# Nanobody against a DUF1508 domain-containing protein from Bacteroidota

Target, DUF1508 domain-containing protein: MKKPTYTIIEHEDGFNLRLLNENDELILGSTNYTTFKECEKFLATLKVHMCFQTNFCRTKNAKGKFGFEIRTCWDDLIAISNQYETRNEREEAMLEAFDSNKKAVFIYGKHPIQKPISLMHCA

Starting nanobody, numbered sequentially along the chain: DVQLVESGGGVVQPGGSLRLSCVASGYLSSFLGVGWYRQAPGKEREKVAHINSLGRIDYADSAKGRFTISRDESKNTVYLQMNSLRPEDTAAYYCRAIYGVGDDDYWGQGTLVTVSS

Predicted complex (target, then binder):
């Protein structure tokens, strides 16, 4: 059976963790670290914080899209979700993140599948 | 949209100091990280310094020991203290804030730093 996954993505600002659902769709991404090793060590911290629903903070971004953040008890930001068009989609994603965190395995080099808004304007 | 406004650039002699400021219109606590980048004429933009949401700091090799990044969340401001400036530090300096997972970042318009004898 396919499981949700944590993976590490290299980008211009360093490395971060990404949580993908069972369909390889992006749920959230962590704060950045300089090295792969530092980022890999952060996984345990992220997973522990995501065991508590009180660490999930609802947001609305400057473009009016809905999301959520993972924060510590000191209000430190450690991860940001994907952004969604509706509140209902955000609520479903929060539940999915909470449940996926419990099941997720680590896989090196896995990349998320984005839902294609582009299919709507490419067709 | 979030706006970032850099200030503090100018002309200084070699060995001098400047303090750059980046003021965000949103809350710094809403970003995964904030950093300084620079671009000299004819060169690619390069990272100078970055501070993540947990206070983890990263410096480019060219900045280590001379530059210090810091943030003041009460003023929504990130600073770059630049000491022992050299002619090769001459560039436009840009503030960058990381909001999402690589697709939603914000750039300032830049502030010019010129180091000349």
């Amino acid at each position: 059976m396919k499981k949700p996954t944590y993976t590490i993505i290299e980008h211009e600002d360093g490395f971060n963790l990404r949580l993908l659902n069972e369909n390889d769709e992006l749920i959230l991404g962590s704060t950045n670290y300089t090295t792969f090793k530092e980022c890999e060590k952060f996984l345990a911290t992220l997973k522990v914080h995501m065991c508590f629903q009180t660490n999930f903070c609802r947001t609305k971004n400057a473009k009016g899209k809905f999301g959520f953040e993972i924060r510590t008890c000191w209000d430190d930001l450690i991860a940001i979700s994907n952004q969604y068009e509706t509140r209902n989609e955000r609520e479903e994603a929060m539940l999915e993140a909470f449940d996926s965190n419990k099941k997720a395995v680590f896989i090196y080099g896995k990349h998320p599948i984005q839902k294609p808004i582009s299919l709507m304007h490419c067709a | 949209d979030v706006q970032l406004v850099e200030s503090g650039g100018g002309v200084v002699q070699p060995g001098g100091s400047l303090r750059l400021s980046c003021v965000a219109s949103g809350y710094l606590s809403s970003f995964l990280g904030v950093g300084w980048y620079r671009q000299a004429p004819g060169k690619e933009r390069e990272k100078v310094a970055h501070i993540n949401s947990l206070g983890r700091i990263d410096y480019a090799d060219s900045a280590k020991g001379r530059f210090t990044i810091s943030r003041d969340e009460s003023k929504n401001t990130v600073y770059l203290q630049m000491n022992s400036l050299r002619p090769e530090d001459t560039a436009a300096y840009y503030c960058r804030a990381i909001y999402g997972v690589g697709d939603d970042d914000y750039w300032g318009q830049g502030t010019l730093v010129t180091v000349s004898s």

Every structure and every outcome on this page is a structure prediction model's opinion of the interface; nothing here was measured in a lab.

## CDR2 with its neighbours in CDR1 and CDR3

**Round 1.** The starting design was the first current lead. Two mutations were made to it: D to N at position 58 and Y to F at position 99. In the lead, the binder's D58, in CDR2, lay against the target's T34, and its Y99, in CDR3, lay against the target's N61. The D58N, Y99F variant looked like a much worse binder than the current lead, by prediction, and the lead stayed as it was. The model could not settle on a placement for either new side chain. Asparagine is close to aspartate in size but has no charge, so the lost charge at 58 may have mattered; the contacts alone don't explain the size of the drop.

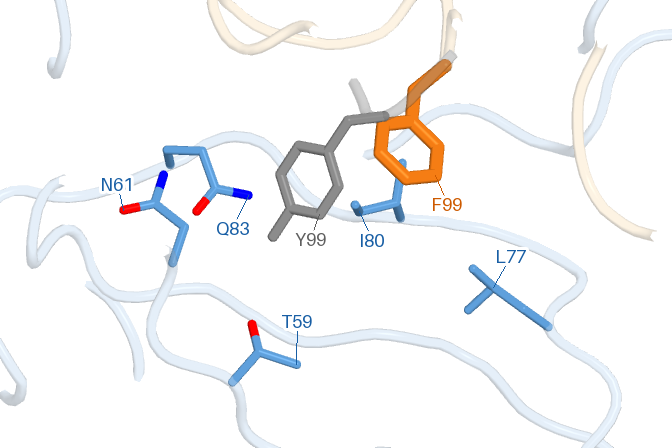
Close-up of Y99F, with the old side chain in gray, the new one in orange and target residues including N61, L77 and I80 in blue. Throughout, dashed lines are the polar contacts of just the one model drawn; the text follows the consensus of the predictions, so the two can differ.

**Round 2.** The mutations were L to F at position 32, in CDR1, and R to T at position 56, in CDR2. L32 sat against the target's S30, T31, L77, A79 and I80, and its backbone hydrogen-bonded to T31. R56 lay on Y33 and formed a salt bridge with E38, on a target helix. For this binder, the pair was predicted to hinder binding badly, and neither mutation was kept. No reliable position emerged for F32 or T56. Threonine is short and uncharged, so it cannot replace the salt bridge to E38, which is one likely reason. The larger phenylalanine may also have fitted poorly.

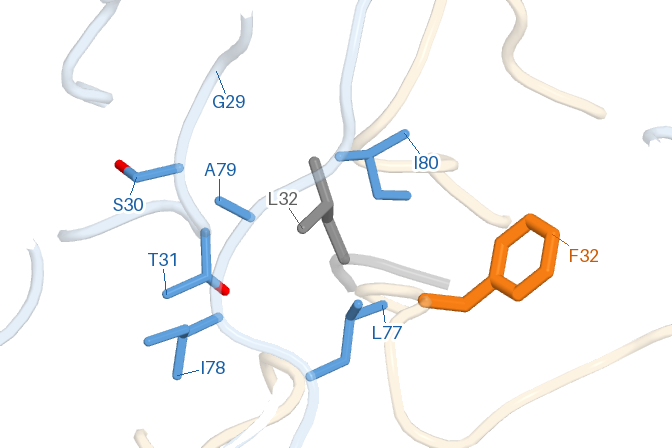
Close-up of L32F, the variant laid onto the earlier design's pose, with target residues including S30, T31, L77 and I80.

**Round 3.** Next came H to N at position 50, in CDR2, and Y to Q at position 99. H50 lay against the target's D13, while Y99 still rested on N61. With both mutations in place, predicted binding to the target was far weaker than for the current lead, which was left unchanged. Again the model offered no dependable placement for the new residues. Asparagine lacks histidine's aromatic ring, and that loss at 50 may have contributed, but the two changes cannot be separated.

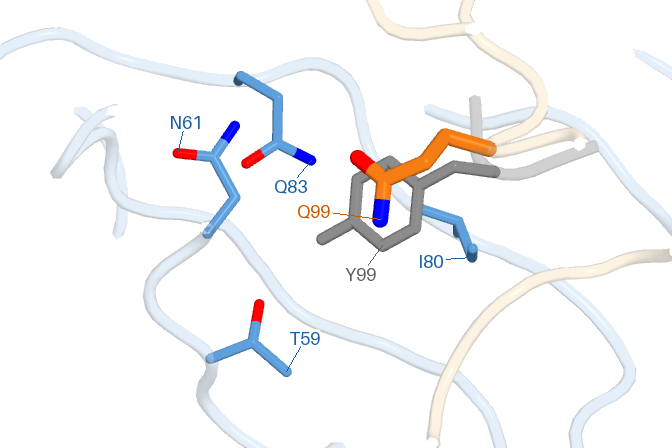
Close-up of Y99Q, with the target's T59, N61, I80 and Q83.

**Round 4.** S to W at position 30, in CDR1, was paired with R to I at position 56. S30 only grazed the target's E69, R71, L77 and I80; R56 still held Y33 and the salt bridge with E38. The pair is worth a look because it was predicted to impair binding, though by less than the earlier rounds. The lead did not change. W30 and I56 were both left without a trustworthy pose. Isoleucine has no charge to offer E38, which is the likeliest problem, and tryptophan is very bulky for a spot that serine had only skimmed.

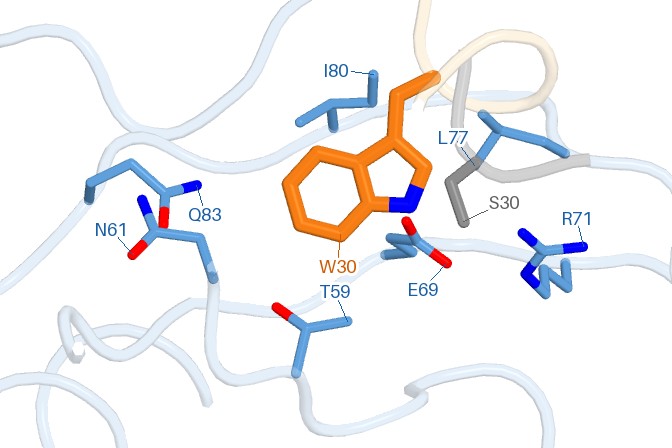
Close-up of S30W, with target residues including E69, R71, L77 and I80.

## CDR3 at D13 and CDR2 at the T31 and N32 loop

**Round 5.** Both mutations were in CDR3: R to Y at position 96 and I to V at position 98. R96 reached the target's acidic loop, lying against E12 and D13 and forming salt bridges with both. I98 packed on D13. The R96Y, I98V variant looked like a far worse binder than the current lead in the model's view, and it was dropped. Neither Y96 nor V98 could be placed with confidence. Tyrosine carries no positive charge, so losing the salt bridges is the likely cause; valine is a much milder change, one methylene shorter.

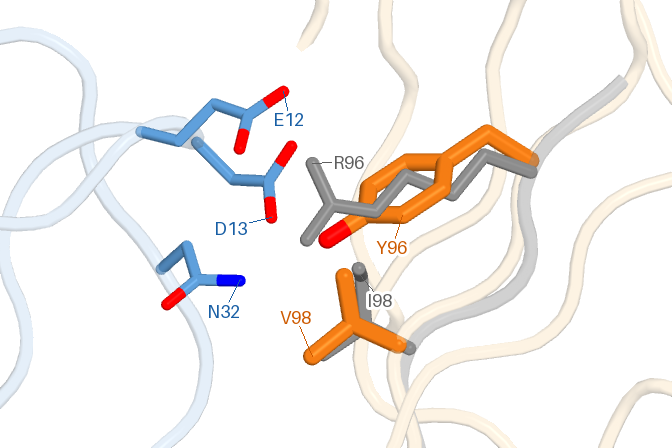
Close-up of R96Y and I98V, the variant laid onto the earlier design's pose, with the target's E12, D13 and N32.

**Round 6.** In CDR2, N to Y at position 52 was combined with S to R at position 53. N52's side chain hydrogen-bonded to the backbone of the target's N32. S53 did more: its backbone bonded to T31, its side chain bonded to T31 and to the backbone of L77, and it lay against L77. For this binder, the two mutations were predicted to hinder binding severely, so the lead kept N52 and S53. The new side chains had no clear position. Both are much larger than the ones they replaced, so crowding is a plausible reason.

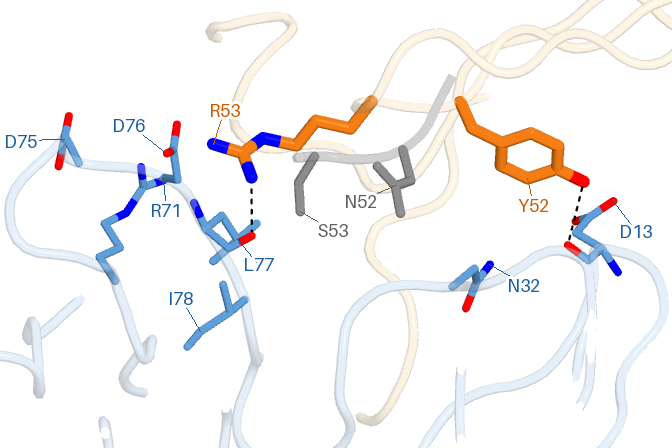
Close-up of S53R and N52Y, with target residues including N32, D76, L77 and I78.

**Round 7.** S to D at position 29, in CDR1, was tried with R to Y at position 96. S29's backbone hydrogen-bonded to the target's R71, and R96 held its salt bridges to E12 and D13. With this pair in place, predicted binding was far weaker than for the current lead, which carried on unaltered. The model had no firm placement for D29 or Y96. The lost positive charge at 96 is again a likely factor, now with a different partner mutation; the part played by D29 is unclear.

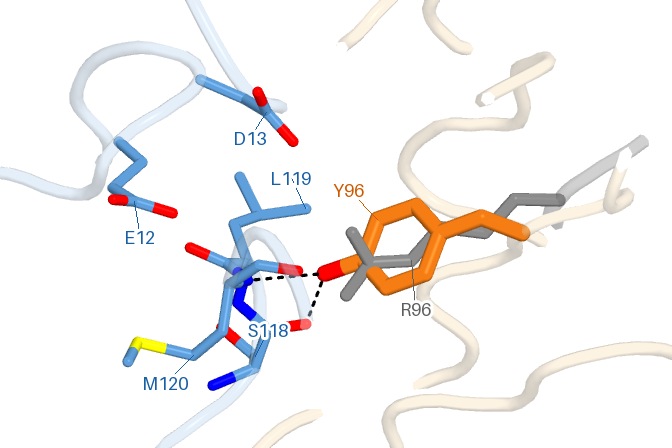
Close-up of R96Y, with target residues including E12, D13 and L119.

**Round 8.** N to Y at position 52 returned, this time with S to A at position 53. The old residues made the contacts described in round 6, with T31, N32 and L77. The pair is worth a look because it was predicted to impair binding heavily even though the change at 53 was small. Neither mutation was carried forward, and neither new residue had a reliable pose. Alanine cannot make serine's side-chain hydrogen bonds, and tyrosine is much bulkier than asparagine; either could be responsible.

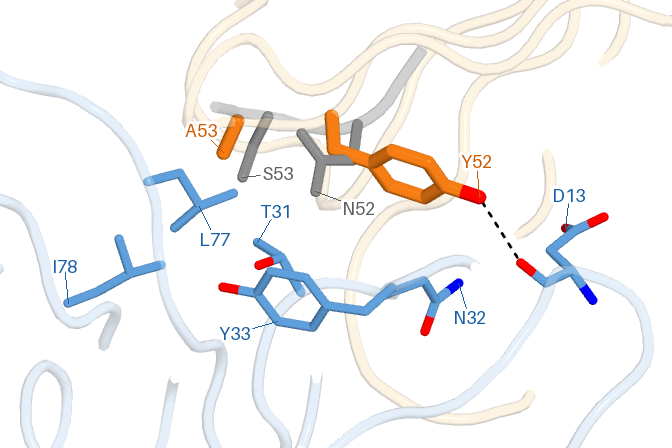
Close-up of S53A and N52Y, with target residues including T31, N32 and L77.

## The CDR1 tip, the CDR2 edge and the end of CDR3

**Round 9.** F to R at position 31, in CDR1, was joined by V to I at position 101, in CDR3. F31 just skimmed the target's L77. V101 packed on L26, L28 and G29, and its backbone hydrogen-bonded to R18. The F31R, V101I variant looked like a far worse binder than the current lead, as computed, and the lead was kept. No usable pose came back for either residue. Swapping a greasy aromatic for a charged side chain is the more drastic change, so it is the first suspect, but the few contacts of F31 don't prove the point.

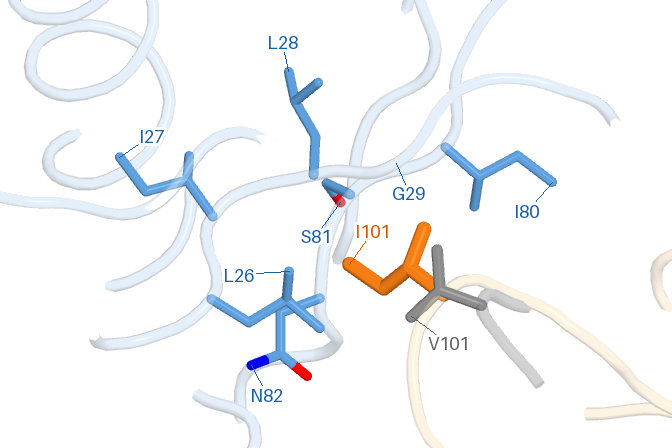
Close-up of V101I, with target residues including L26, L28 and G29.

**Round 10.** D to T at position 58 was combined with D to N at position 103, in CDR3. D58 lay against the target's T34; D103 had no steady contact with the target. For this binder, the pair was expected to hinder binding strongly, and the lead stayed put. T58 and N103 were not placed reliably. Both mutations remove a negative charge, which may be the reason, although the contacts show no target partner for either charge.

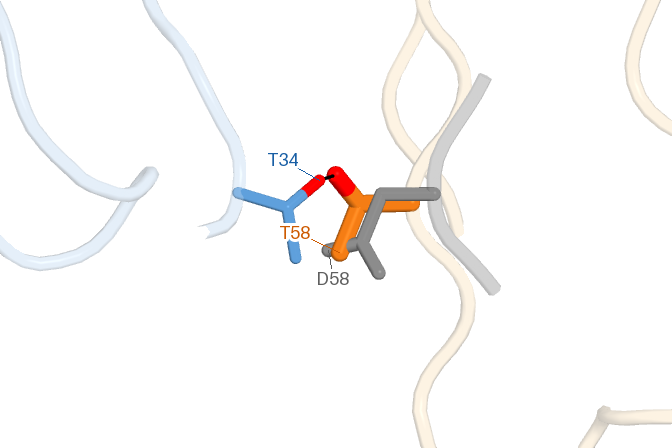
Close-up of D58T, with the target's T34.

**Round 11.** The mutations were L to I at position 32 and R to K at position 56. L32 packed on S30, T31, L77, A79 and I80 with a backbone bond to T31, and R56 lay on Y33 with its salt bridge to E38. With both in place, predicted binding to the target was stronger than for the current lead, so this variant became the new lead, carrying I32 and K56. I32 kept the backbone bond to T31, gained one with N32's backbone, and packed on T31, N32 and I80. K56 still lay on Y33, though its salt bridge was absent from this model. Elsewhere, S30 bonded to E69, H50 reached T34 and I98 reached N32, while Y37 lost its packing on E12 and Y99 its contact with N61. Both mutations preserve the character of the old residue, one greasy and one positively charged, which probably helped.

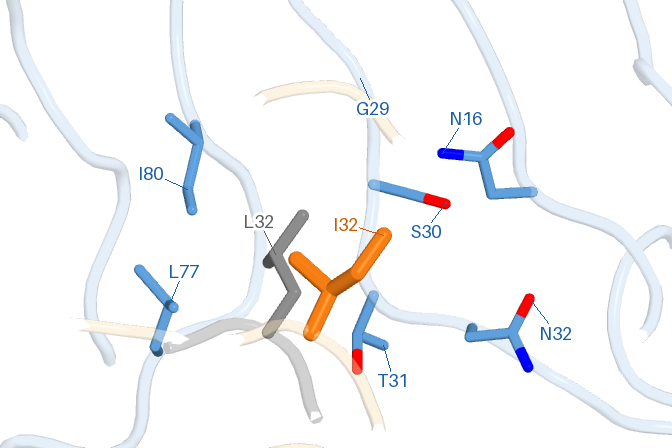
Close-up of L32I, with target residues including T31, N32, L77 and I80.

**Round 12.** D to A at position 58 was tried with I to P at position 98. In the new lead, D58 both packed on T34 and hydrogen-bonded to it, and I98 packed on D13 and N32. The pair is worth a look because it was predicted to impair binding by a wide margin; the lead was unchanged. A58 still lay on T34 but without the hydrogen bond, and P98 had no steady contact. I32 lost its backbone bond with N32, and H50 lost its bond to N32 and its packing on T34. Alanine's lack of a polar group probably accounts for the bond lost at 58.

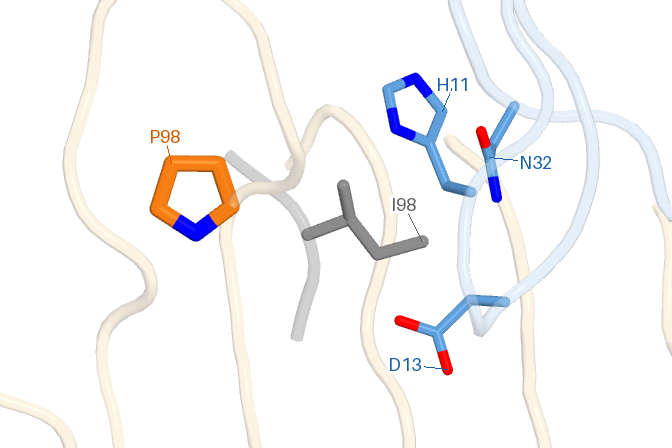
Close-up of I98P, with the target's H11, D13 and N32.

## All three loops around T31 and N32

**Round 13.** Both mutations were in CDR1: Y to W at position 27 and S to V at position 30. Y27 packed on the target's A62 and K63, and S30 hydrogen-bonded to E69 and R71. The Y27W, S30V variant looked like a far worse binder than the current lead, according to the model, and was not kept. Neither residue had a convincing placement. Valine cannot make serine's side-chain hydrogen bonds, a likely contributor, but the share due to W27 is unknown.

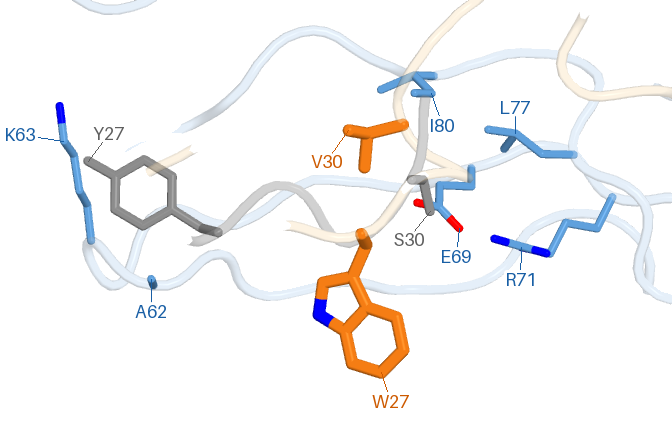
Close-up of S30V and Y27W, the variant laid onto the earlier design's pose, with target residues including A62, K63, E69 and R71.

**Round 14.** N to M at position 52 was paired with I to L at position 98. N52's side chain bonded to the backbone of N32, and I98 packed on D13 and N32. For this binder, the pair was predicted to hinder binding greatly, so the lead kept N52 and I98. The model gave no secure pose for M52 or L98. Methionine cannot replace asparagine's hydrogen bond, whereas leucine is as greasy as isoleucine, so position 52 is the likelier source of trouble.

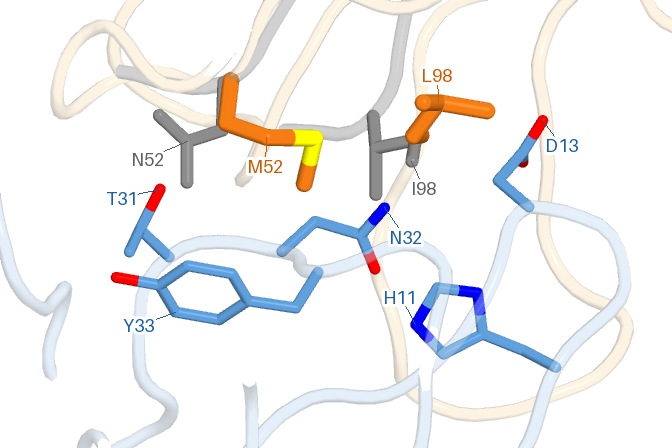
Close-up of N52M and I98L, the variant laid onto the earlier design's pose, with target residues including D13, T31 and N32.

**Round 15.** I to Q at position 32 was combined with H to S at position 50. I32 packed on T31, N32 and I80 and made backbone bonds with T31 and N32; H50 bonded to N32 and packed on N32 and T34. With these two in place, predicted binding was far weaker than for the current lead, which was retained. Q32 and S50 had no stable placement. Glutamine puts a polar group where a greasy one had packed, and serine is much smaller than histidine; both may have cost something.

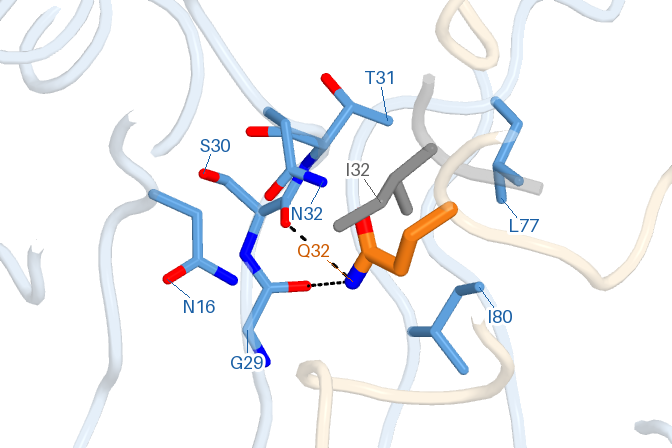
Close-up of I32Q, with target residues including T31, N32 and I80.

**Round 16.** In CDR2, S to T at position 53 was made together with L to Y at position 54. S53 held its bonds to T31 and L77, and L54 packed on T31, F42, D76 and I78. The pair is worth a look because, conservative as the first change seems, it was predicted to impair binding sharply. The lead did not move. Neither T53 nor Y54 could be positioned with any certainty. Tyrosine is larger and more polar than leucine, so it may not fit the same greasy contacts; threonine's extra methyl might also crowd its neighbours.

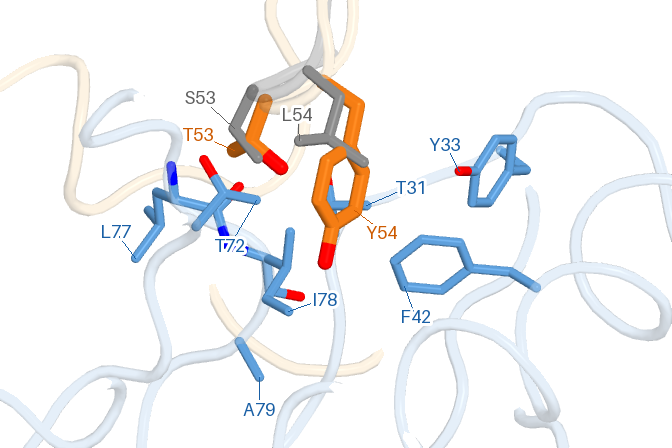
Close-up of L54Y and S53T, the variant laid onto the earlier design's pose, with target residues including T31, F42, L77 and I78.

**Round 17.** I to L at position 98 came back, now with Y to K at position 99. I98 packed on D13 and N32, while Y99 had no steady contact with the target. The I98L, Y99K variant looked like a better binder than the current lead, by prediction, and became the new lead with both mutations. L98 kept the contacts with D13 and N32, and K99 merely brushed I80. I32 now packed on S30 as well, K47 in the framework packed on D13, and the backbone of G100 bonded to R18. In exchange, S30's bond to E69 and I32's backbone bond with N32 were gone. Leucine's similarity to isoleucine fits the unchanged packing at 98, but the contacts don't show which mutation brought the gain.

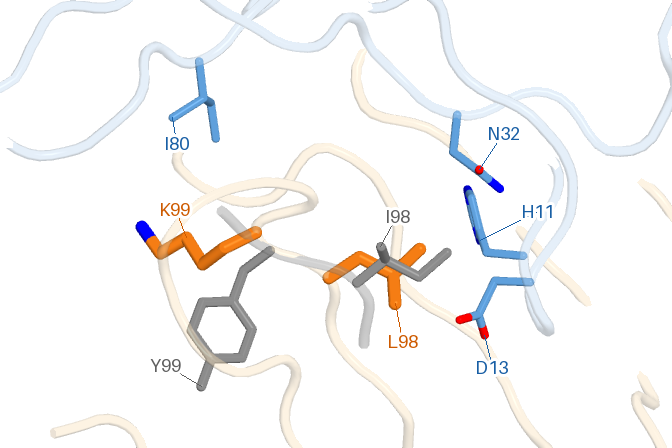
Close-up of I98L and Y99K, with the target's H11, D13, N32 and I80.

## The final design

The round 17 variant was the best overall, and was predicted to bind far better than the starting design. It carries four mutations: L32I, R56K, I98L and Y99K. In its model, K56 forms the salt bridge with E38 again.

Final design: DVQLVESGGGVVQPGGSLRLSCVASGYLSSFIGVGWYRQAPGKEREKVAHINSLGKIDYADSAKGRFTISRDESKNTVYLQMNSLRPEDTAAYYCRALKGVGDDDYWGQGTLVTVSS

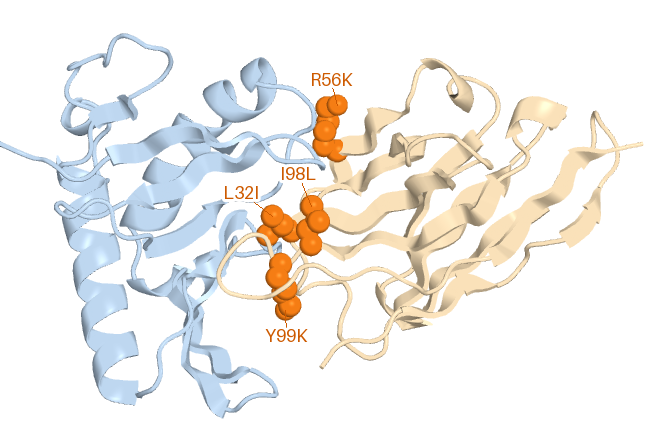
The whole final complex, with the target in pale blue, the binder in pale orange and the side chains that differ from the start as orange spheres.

## What this target wants from a binder

The predictions favor a CDR2 that meets the target's T31 and N32 loop with small, polar side chains. N52 and S53 do this through hydrogen bonds. Tyrosine and methionine at 52, and arginine, alanine and threonine at 53, all came in variants predicted to be far worse, though never alone. Next to them, L54 suits a greasy patch around F42 and I78; tyrosine there was tried only alongside S53T.

Two positive charges look valuable. Position 56 faces E38 and Y33: lysine was in a better variant, while threonine and isoleucine were in worse ones. Position 96 faces D13, and tyrosine there fared badly with two different partners, so arginine is the safer choice.

Position 32 favors a branched, greasy side chain such as isoleucine; phenylalanine and glutamine both appeared in losing pairs. At 98, leucine worked beside Y99K but not beside N52M, so its neighbours matter, and proline lost the contact altogether. Position 99 tolerates lysine without needing a firm contact.

Aspartate at 58, by T34, is best left alone: asparagine, threonine and alanine all came in far worse pairs. Serine at 30 and histidine at 50 also look worth keeping, with less certainty. Above all, the predictions advise against bulky side chains at 52 and against giving up the charges that face E38 and D13. Because every round changed two residues at once, each of these lessons is a lead to test one mutation at a time.